The target was a DUF2922 domain-containing protein from Bacillota, possibly just one domain of the full protein.

Target sequence: MNRTLEMVFRAANGREVTISLADPLENLTLADVTTVMEDIIARNIFITTGGELRDIVDARIRTRETVSLA

Its site combined a helix, strands and neighboring loops, and the binder was a nanobody.

Starting design: QVQLVETGGGLVQTGGSLRLSCKASGRTDSILVLGWFRQAPGKERDFVAKILSIVGRTTYADSVKGRFTISRDNASNMVYLLMNNLKPEDTAVYYCAAIALYIDEDDHPSLKKYWGQGTQVTVSS

The predicted pose of the binder on its target:
Amino acid sequence: MNRTLEMVFRAANGREVTISLADPLENLTLADVTTVMEDIIARNIFITTGGELRDIVDARIRTRETVSLA
Amino acid sequence: QVQLVETGGGLVQTGGSLRLSCKASGRTDSILVLGWFRQAPGKERDFVAKILSIVGRTTYADSVKGRFTISRDNASNMVYLLMNNLKPEDTAVYYCAAIALYIDEDDHPSLKKYWGQGTQVTVSS
Repeated sequence: MNRTLEMVFRAANGREVTISLADPLENLTLADVTTVMEDIIARNIFITTGGELRDIVDARIRTRETVSLA
Repeated sequence: QVQLVETGGGLVQTGGSLRLSCKASGRTDSILVLGWFRQAPGKERDFVAKILSIVGRTTYADSVKGRFTISRDNASNMVYLLMNNLKPEDTAVYYCAAIALYIDEDDHPSLKKYWGQGTQVTVSS
């Protein structure tokens, strides 16, 4: 089972920007992920083509399971 | 883009103390989370402690609460794990870890995990 943390932001131009982490370590709480997302916004350490990251839109764990039919 | 090097492991008696150090280098301005994990022989790598970079909030595994302390010196890019009242169950290879912002060759942002080489801690009876 593959797990991906997806952190969805809104950039200055109104578009959504997703930053992902494959196979996140241990149990992440919403509080931890929210704090990291606020840190990313506050530091403004990533410049997108749509401008700076402005707002948190969503934070989720997406899981993918492949079941062999053989 | 981020390199982590652990030092400070060794042999210590039950009840003793040890301080591990981790030096971060490279794109350290991209680091969002720093932490310590450990792996005993035949077991999965287990969470020990983490510190969130900007707010400094710390989180510990239940098995180490009250005995271990994680701290960070931003000026030197060091993170420490002070281990007090050590028990034989604490015997493991300890790894420093970081989660940092990563921008690939096509300027796509993601997060990436970085690991140190590990340092052995052995607690004797």

The target's helix presented Asp32, Thr35, Val36, Asp39 and Arg43, its strands Met7, Ile19 and Leu21, and its loops Leu25 and Ile45. I'll number each chain sequentially, without an antibody scheme. Every structure and outcome here came from computation, not measurement. Each variant was made by mutating the best design so far, and only improvements were carried forward.

## Ser110Leu/Leu111Asp/Lys113Tyr

We begin in the binder's third binding loop, CDR3. Leu111 lay against target Met7, Ile19 and Leu21 and hydrogen-bonded to Ser20, backbone to backbone. Ser110 grazed that strand, while Lys113 touched target Leu25 and bonded to Asp23's backbone. With these mutations, the target was predicted to find the nanobody a far looser partner. No reliable pose emerged. I suspect the charge placed in a hydrophobic patch, though nothing isolated it.

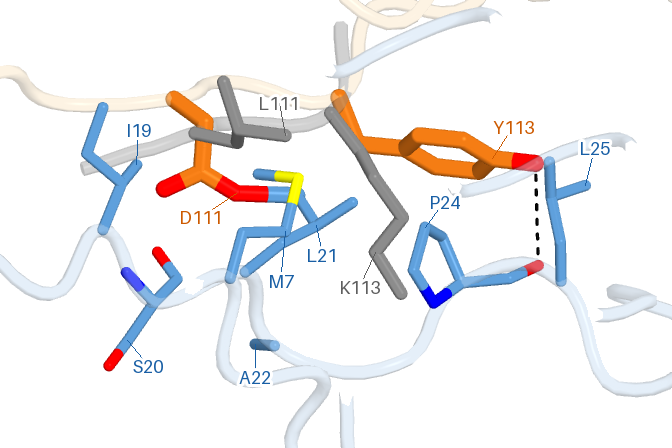
Lys113Tyr and Leu111Asp, with old side chains gray, new ones orange, and target residues, including Met7, Leu21 and Leu25, blue. These views use one predicted model apiece and draw its polar contacts as dashes; only those that persist from model to model count as bonds in the text.

## Leu111Ile

Here Leu111, on that same hydrophobic patch, became isoleucine. The variant's predicted affinity was roughly maintained. Isoleucine still touched target Met7, Ile19 and Leu21 but lost the backbone bond, suggesting that the packing mattered more.

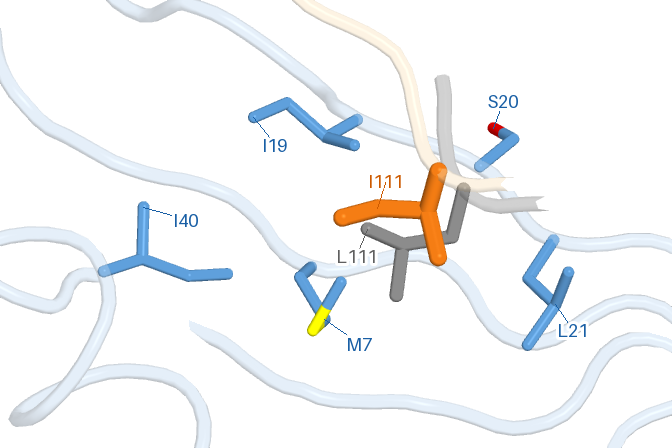
Leu111Ile among target Met7, Ile19, Ser20 and Leu21.

## Asp29Phe

Over in CDR1, Asp29 hydrogen-bonded through its backbone to target Arg43. With phenylalanine there, the modelled interaction kept about the same strength. The ring found target Ile45, and binder Ser30 picked up Arg43, but other contacts fell away, including some in CDR3. Gains and losses may have cancelled.

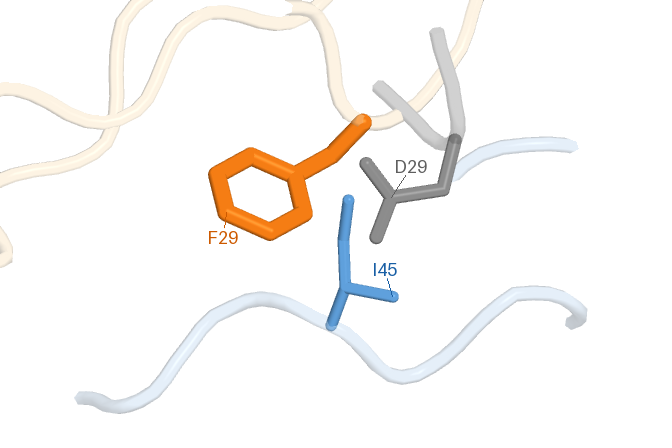
Asp29Phe beside target Ile45.

## Ile54Leu

In CDR2, Ile54 rested against target Asp39. Ile54Leu is worth a look, because it improved predicted binding, and it became the best design so far. Leucine reached target Thr35, Glu38 and Asp39, and its backbone bonded to Asp39, although binder Ser53 lost its bond to target Arg43. Moving the side chain's branch outward probably fitted the helix better.

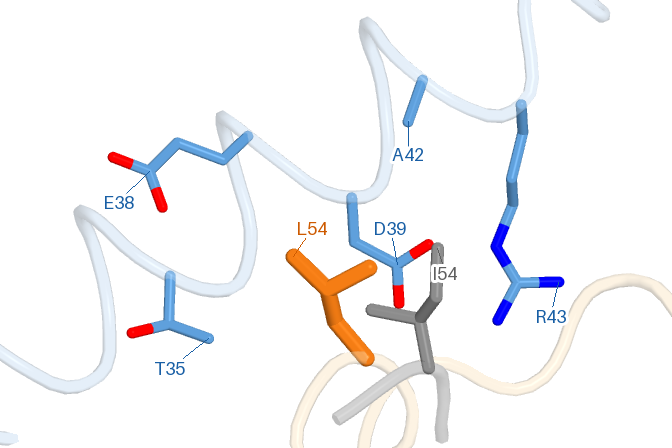
Ile54Leu with target Thr35, Glu38, Asp39 and Arg43.

## Lys50Tyr

Binder Lys50 formed a salt bridge with target Asp32 and bonded to Asn27's backbone. The Lys50Tyr variant was computed to be neither clearly stronger nor weaker. Tyrosine hydrogen-bonded to both partners and added packing on target Asn27 and Leu28, perhaps making up for the salt bridge.

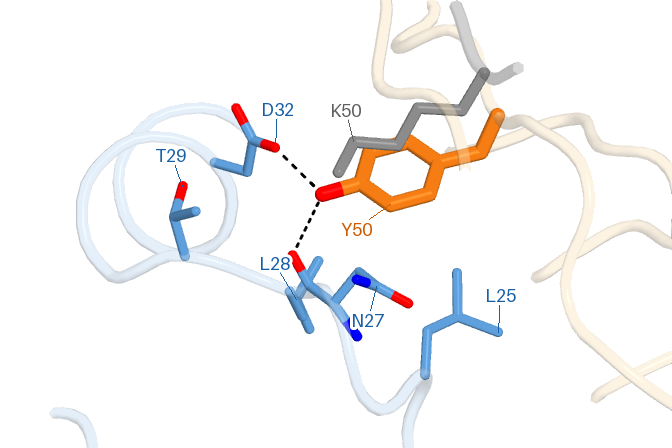
Lys50Tyr near target Asn27, Leu28 and Asp32.

## Leu32Ser

Binder Leu32 nestled against Val36, Asp39, Ile40 and Arg43 on the target helix. If I had to sum up the prediction for Leu32Ser, it'd be far worse. The nanobody could not be placed with confidence. A small polar serine presumably left the helix's hydrophobic face uncovered.

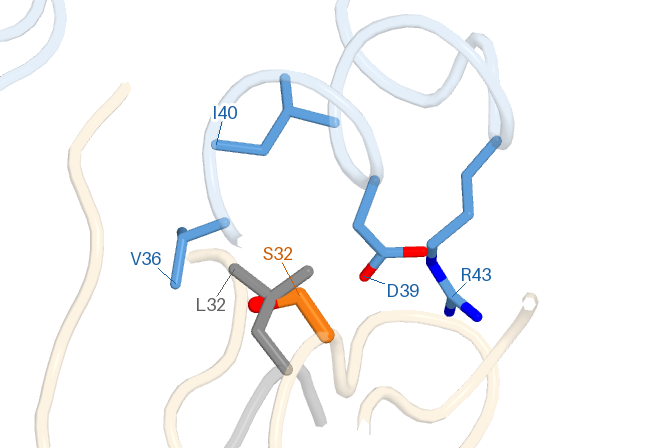
Leu32Ser with target Val36, Asp39, Ile40 and Arg43.

## Leu54Tyr/Arg57Asn/Leu111Asn

Binder Leu54 lay along the helix and Leu111 on the strands, while Arg57 made a salt bridge to target Asp32 and hydrogen bonds to Thr35 and Ala31's backbone. With all three replaced, the target was expected to find the nanobody a much looser partner. There was no trustworthy pose to inspect. Disturbing both surfaces may have been too much, but I can't assign the blame.

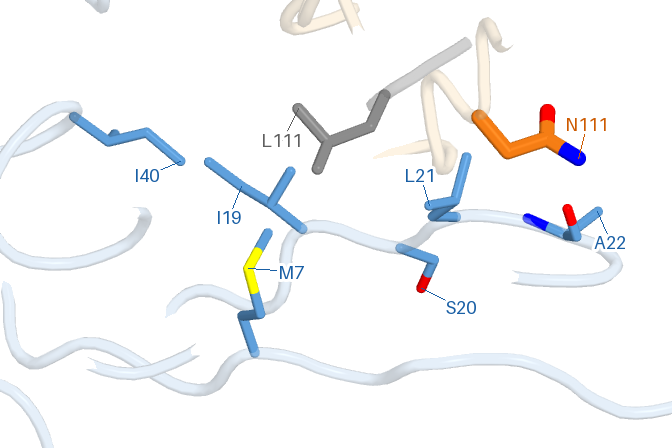
Leu111Asn, laid onto the earlier design's pose, near target Met7, Ile19 and Leu21.

## Ile31Tyr

Binder Ile31 held target Arg43 through a backbone hydrogen bond. The Ile31Tyr variant's predicted affinity decreased. That bond survived, while binder Ile103 lost touch with target Phe46. The larger ring may have shifted the loops, but its own contacts didn't explain the result.

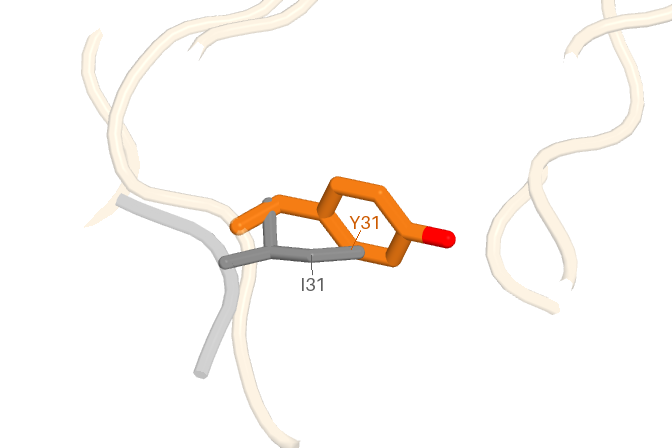
Ile31Tyr, with no target residue close enough to draw.

## Leu54Pro

Back in CDR2, Leu54 touched target Thr35, Glu38 and Asp39, with a backbone bond to Asp39. With proline there, the modelled interaction lost strength against the best design so far. Only its packing on Asp39 remained. Proline has a shorter reach and no backbone amide hydrogen to donate, which likely accounted for the losses.

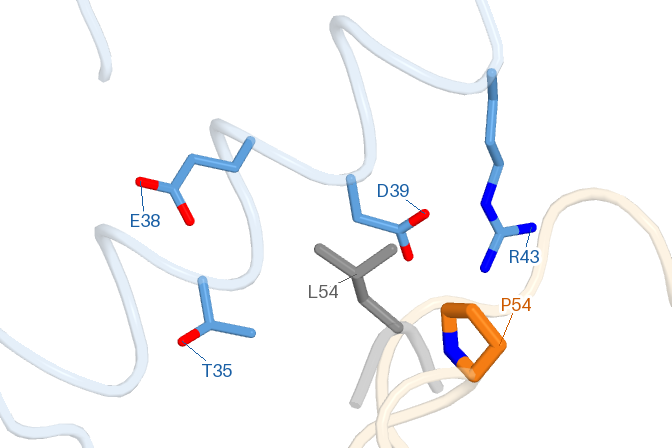
Leu54Pro beside target Thr35, Glu38 and Asp39.

## Leu52Trp

Binder Leu52 sat against target Asp32 and Thr35. Leu52Trp deserves a look, because it severely impaired predicted binding. No convincing complex emerged. My inference is that tryptophan was too bulky for a spot so close to the helix.

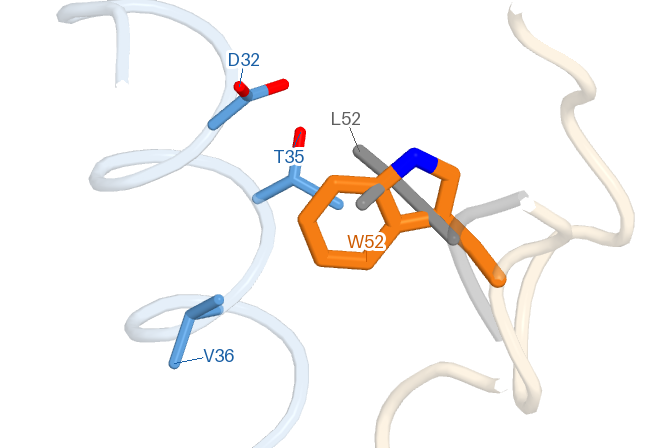
Leu52Trp with target Asp32, Thr35 and Val36.

## Ser30Asp

Binder Ser30 only brushed target Arg43. Built from the best design so far, the Ser30Asp variant was the weaker predicted binder. Aspartate merely skimmed target Arg43 and Ile45, without the salt bridge you might expect. These contacts offered no clear reason for the drop.

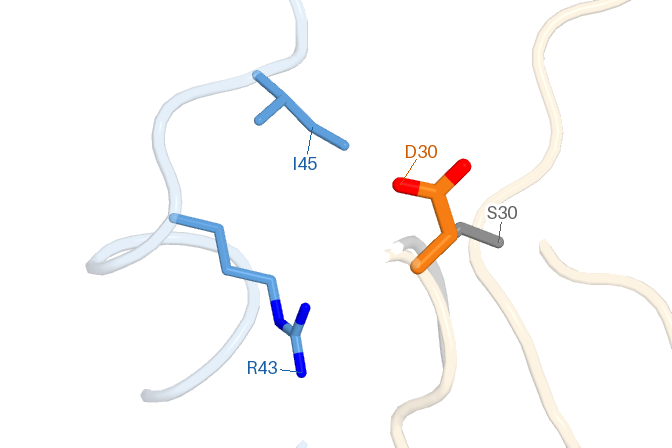
Ser30Asp near target Arg43 and Ile45.

## Ser110Val

Binder Ser110 made glancing contact with target Ile19 and Ser20. In a word, the prediction for Ser110Val was better, and it joined Ile54Leu in the best design so far. Valine touched those residues just as lightly, and binder Leu32 lost its packing on target Arg43, so contacts didn't explain the gain. Valine's liking for extended backbones might have helped in this version of the loop.

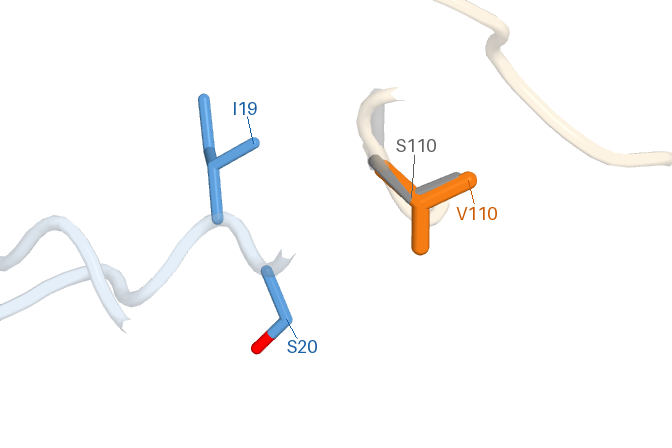
Ser110Val beside target Ile19 and Ser20.

## Leu111Ala

Next door, Leu111 still covered target Met7, Ile19 and Leu21 and bonded to Ser20. With alanine engineered in, the target was predicted to find the nanobody a looser partner. The backbone bond and the Leu21 contact stayed, but Met7 and Ile19 were out of reach. Taken with the isoleucine variant, this suggested that hydrophobic bulk was what counted here.

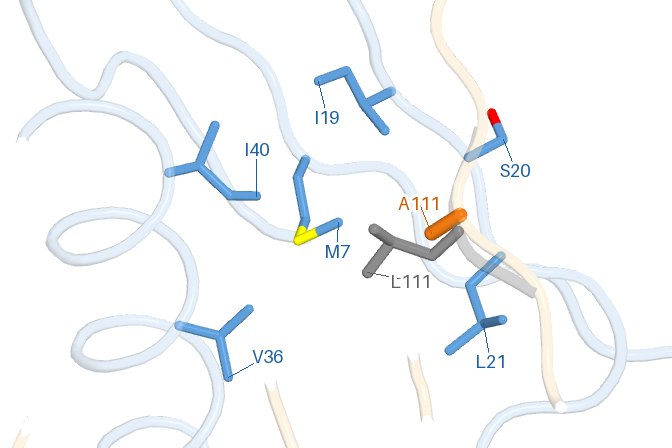
Leu111Ala among target Met7, Ile19, Ser20 and Leu21.

## Ser30Asp/Pro109Ile/Lys113Tyr

Binder Ser30 grazed target Arg43 and Ile45, Pro109 rested on target Ile19 and Phe46, and Lys113 met target Leu25 and Asp23's backbone. This variant's predicted affinity increased, and all three mutations entered the best design so far. Tyr113 spread over target Leu21, Pro24 and Leu25 and bonded to Leu25's backbone. Ile109 kept only target Ile19, and Asp30 stayed peripheral.

The tyrosine is a tempting explanation, since an aromatic ring suits that nonpolar surface, but it was never tested alone. Notice, too, that Ser30Asp had hurt by itself, so it may simply have been carried along.

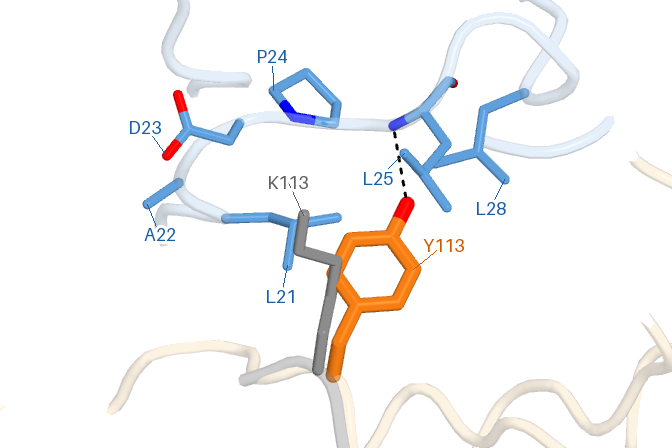
Lys113Tyr with target Leu21, Asp23, Pro24 and Leu25.

## Leu32Ala/Leu52Tyr/Ser53Tyr

On the helix, binder Leu32 touched target Val36, Asp39, Ile40 and Arg43, Leu52 touched target Asp32 and Thr35, and Ser53 hardly reached the surface. This variant's modelled interaction lost a great deal of strength. Tyr52 bonded to target Asp32 and reached Val36, but Ala32 and Tyr53 made little contact. Losing Leu32 was a plausible cause, echoing the serine variant, though either tyrosine could have contributed.

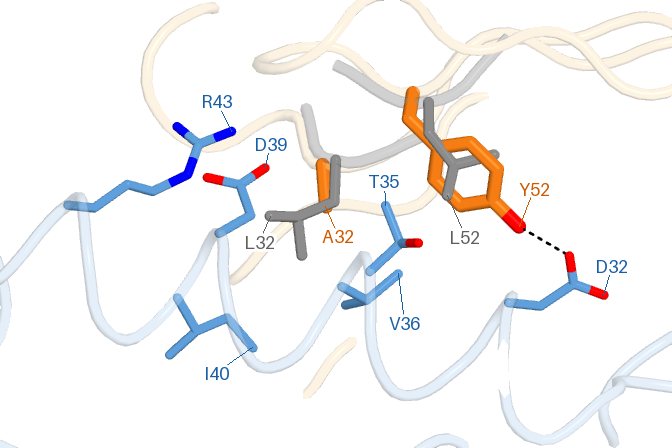
Leu32Ala and Leu52Tyr along target Asp32, Thr35, Val36 and Asp39.

## Thr59Asn

Binder Thr59 scarcely reached target Asp32. Thr59Asn is worth a look, because it hardly moved predicted binding. Asparagine made equally slight contact, as you might expect for a polar swap at the rim.

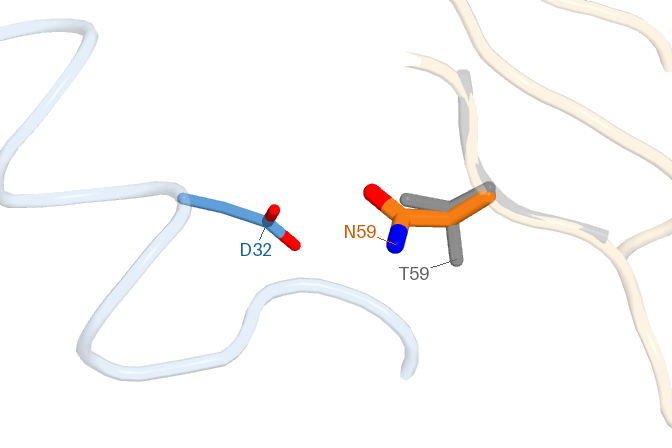
Thr59Asn near target Asp32.

## Val110Ser

This mutation restored serine where binder Val110 brushed target Ile19 and Ser20. The variant was predicted to be neither appreciably stronger nor weaker, so valine stayed. Serine made the same faint contacts. Valine's earlier advantage may have depended on its neighbors, since binder positions 109 and 113 had changed in between.

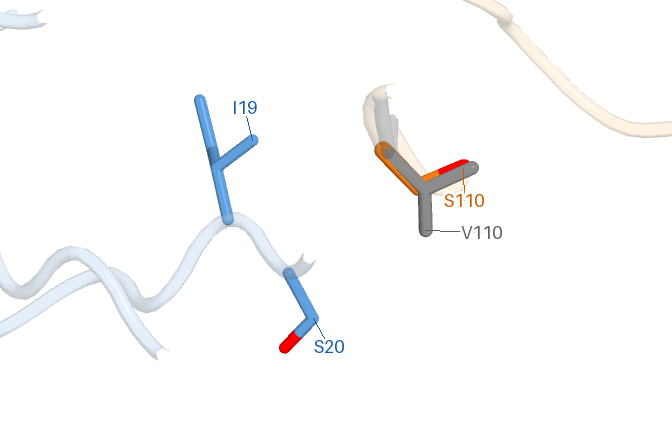
Val110Ser beside target Ile19 and Ser20.

## Arg57Ile/Leu101Trp/Lys112Met

Binder Arg57 bonded to target Ala31, Asp32 and Thr35, Leu101 leaned on target Ile40 and Ile45, and Lys112 grazed target Leu21. My one word for this prediction would be worse. Ile57 lost the polar bonds, Trp101 lay on target Ile45 and Phe46, and Met112 remained marginal. Binder Leu32 also lost some helix contacts. Removing the arginine probably hurt, though its effect wasn't isolated.

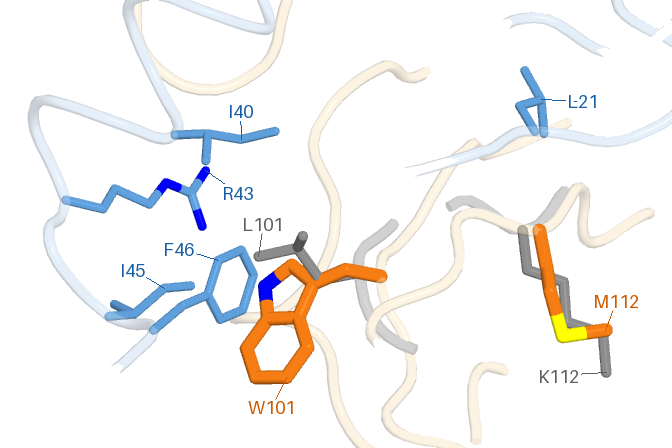
Leu101Trp and Lys112Met with target Leu21, Ile40, Ile45 and Phe46.

## What the target wants

The overall best design carried Ser30Asp/Ile54Leu/Pro109Ile/Ser110Val/Lys113Tyr. It was predicted to bind far better than the starting nanobody, with a confidently modelled interface.

Final design: QVQLVETGGGLVQTGGSLRLSCKASGRTDDILVLGWFRQAPGKERDFVAKILSLVGRTTYADSVKGRFTISRDNASNMVYLLMNNLKPEDTAVYYCAAIALYIDEDDHIVLKYYWGQGTQVTVSS

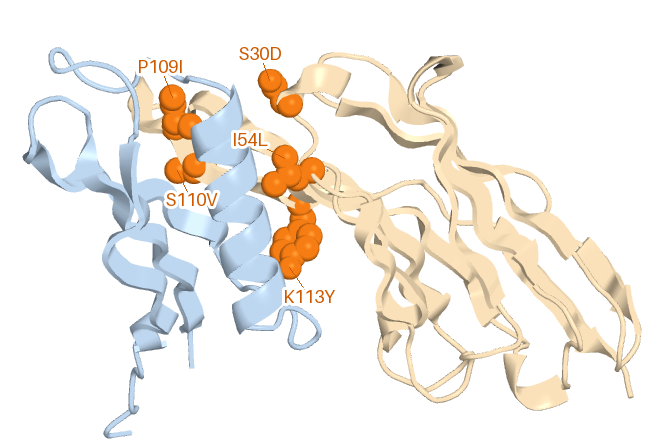
The final complex, with the target pale blue, the binder pale orange, and side chains that differ from the start as orange spheres.

So what did the predictions favor? Above all, they favored substantial aliphatic side chains on both surfaces: leucine at binder position 32 against the helix, and leucine or isoleucine at 111 against the strands. At 54, leucine did better than isoleucine or proline. Around target Asp32, they favored keeping hydrogen-bonding partners, with lysine or tyrosine at binder position 50 and probably arginine at 57. Tyrosine at 113 covered the target's Leu25 loop, though its support came only in combination, and valine at 110 helped in just one setting.

The predictions argued against small or polar residues at binder positions 32 and 111, tryptophan in place of Leu52, proline at 54, tyrosine at 31, and aspartate introduced alone at 30. The binder they favored covered the target's hydrophobic patches and met the helix's polar groups without crowding it.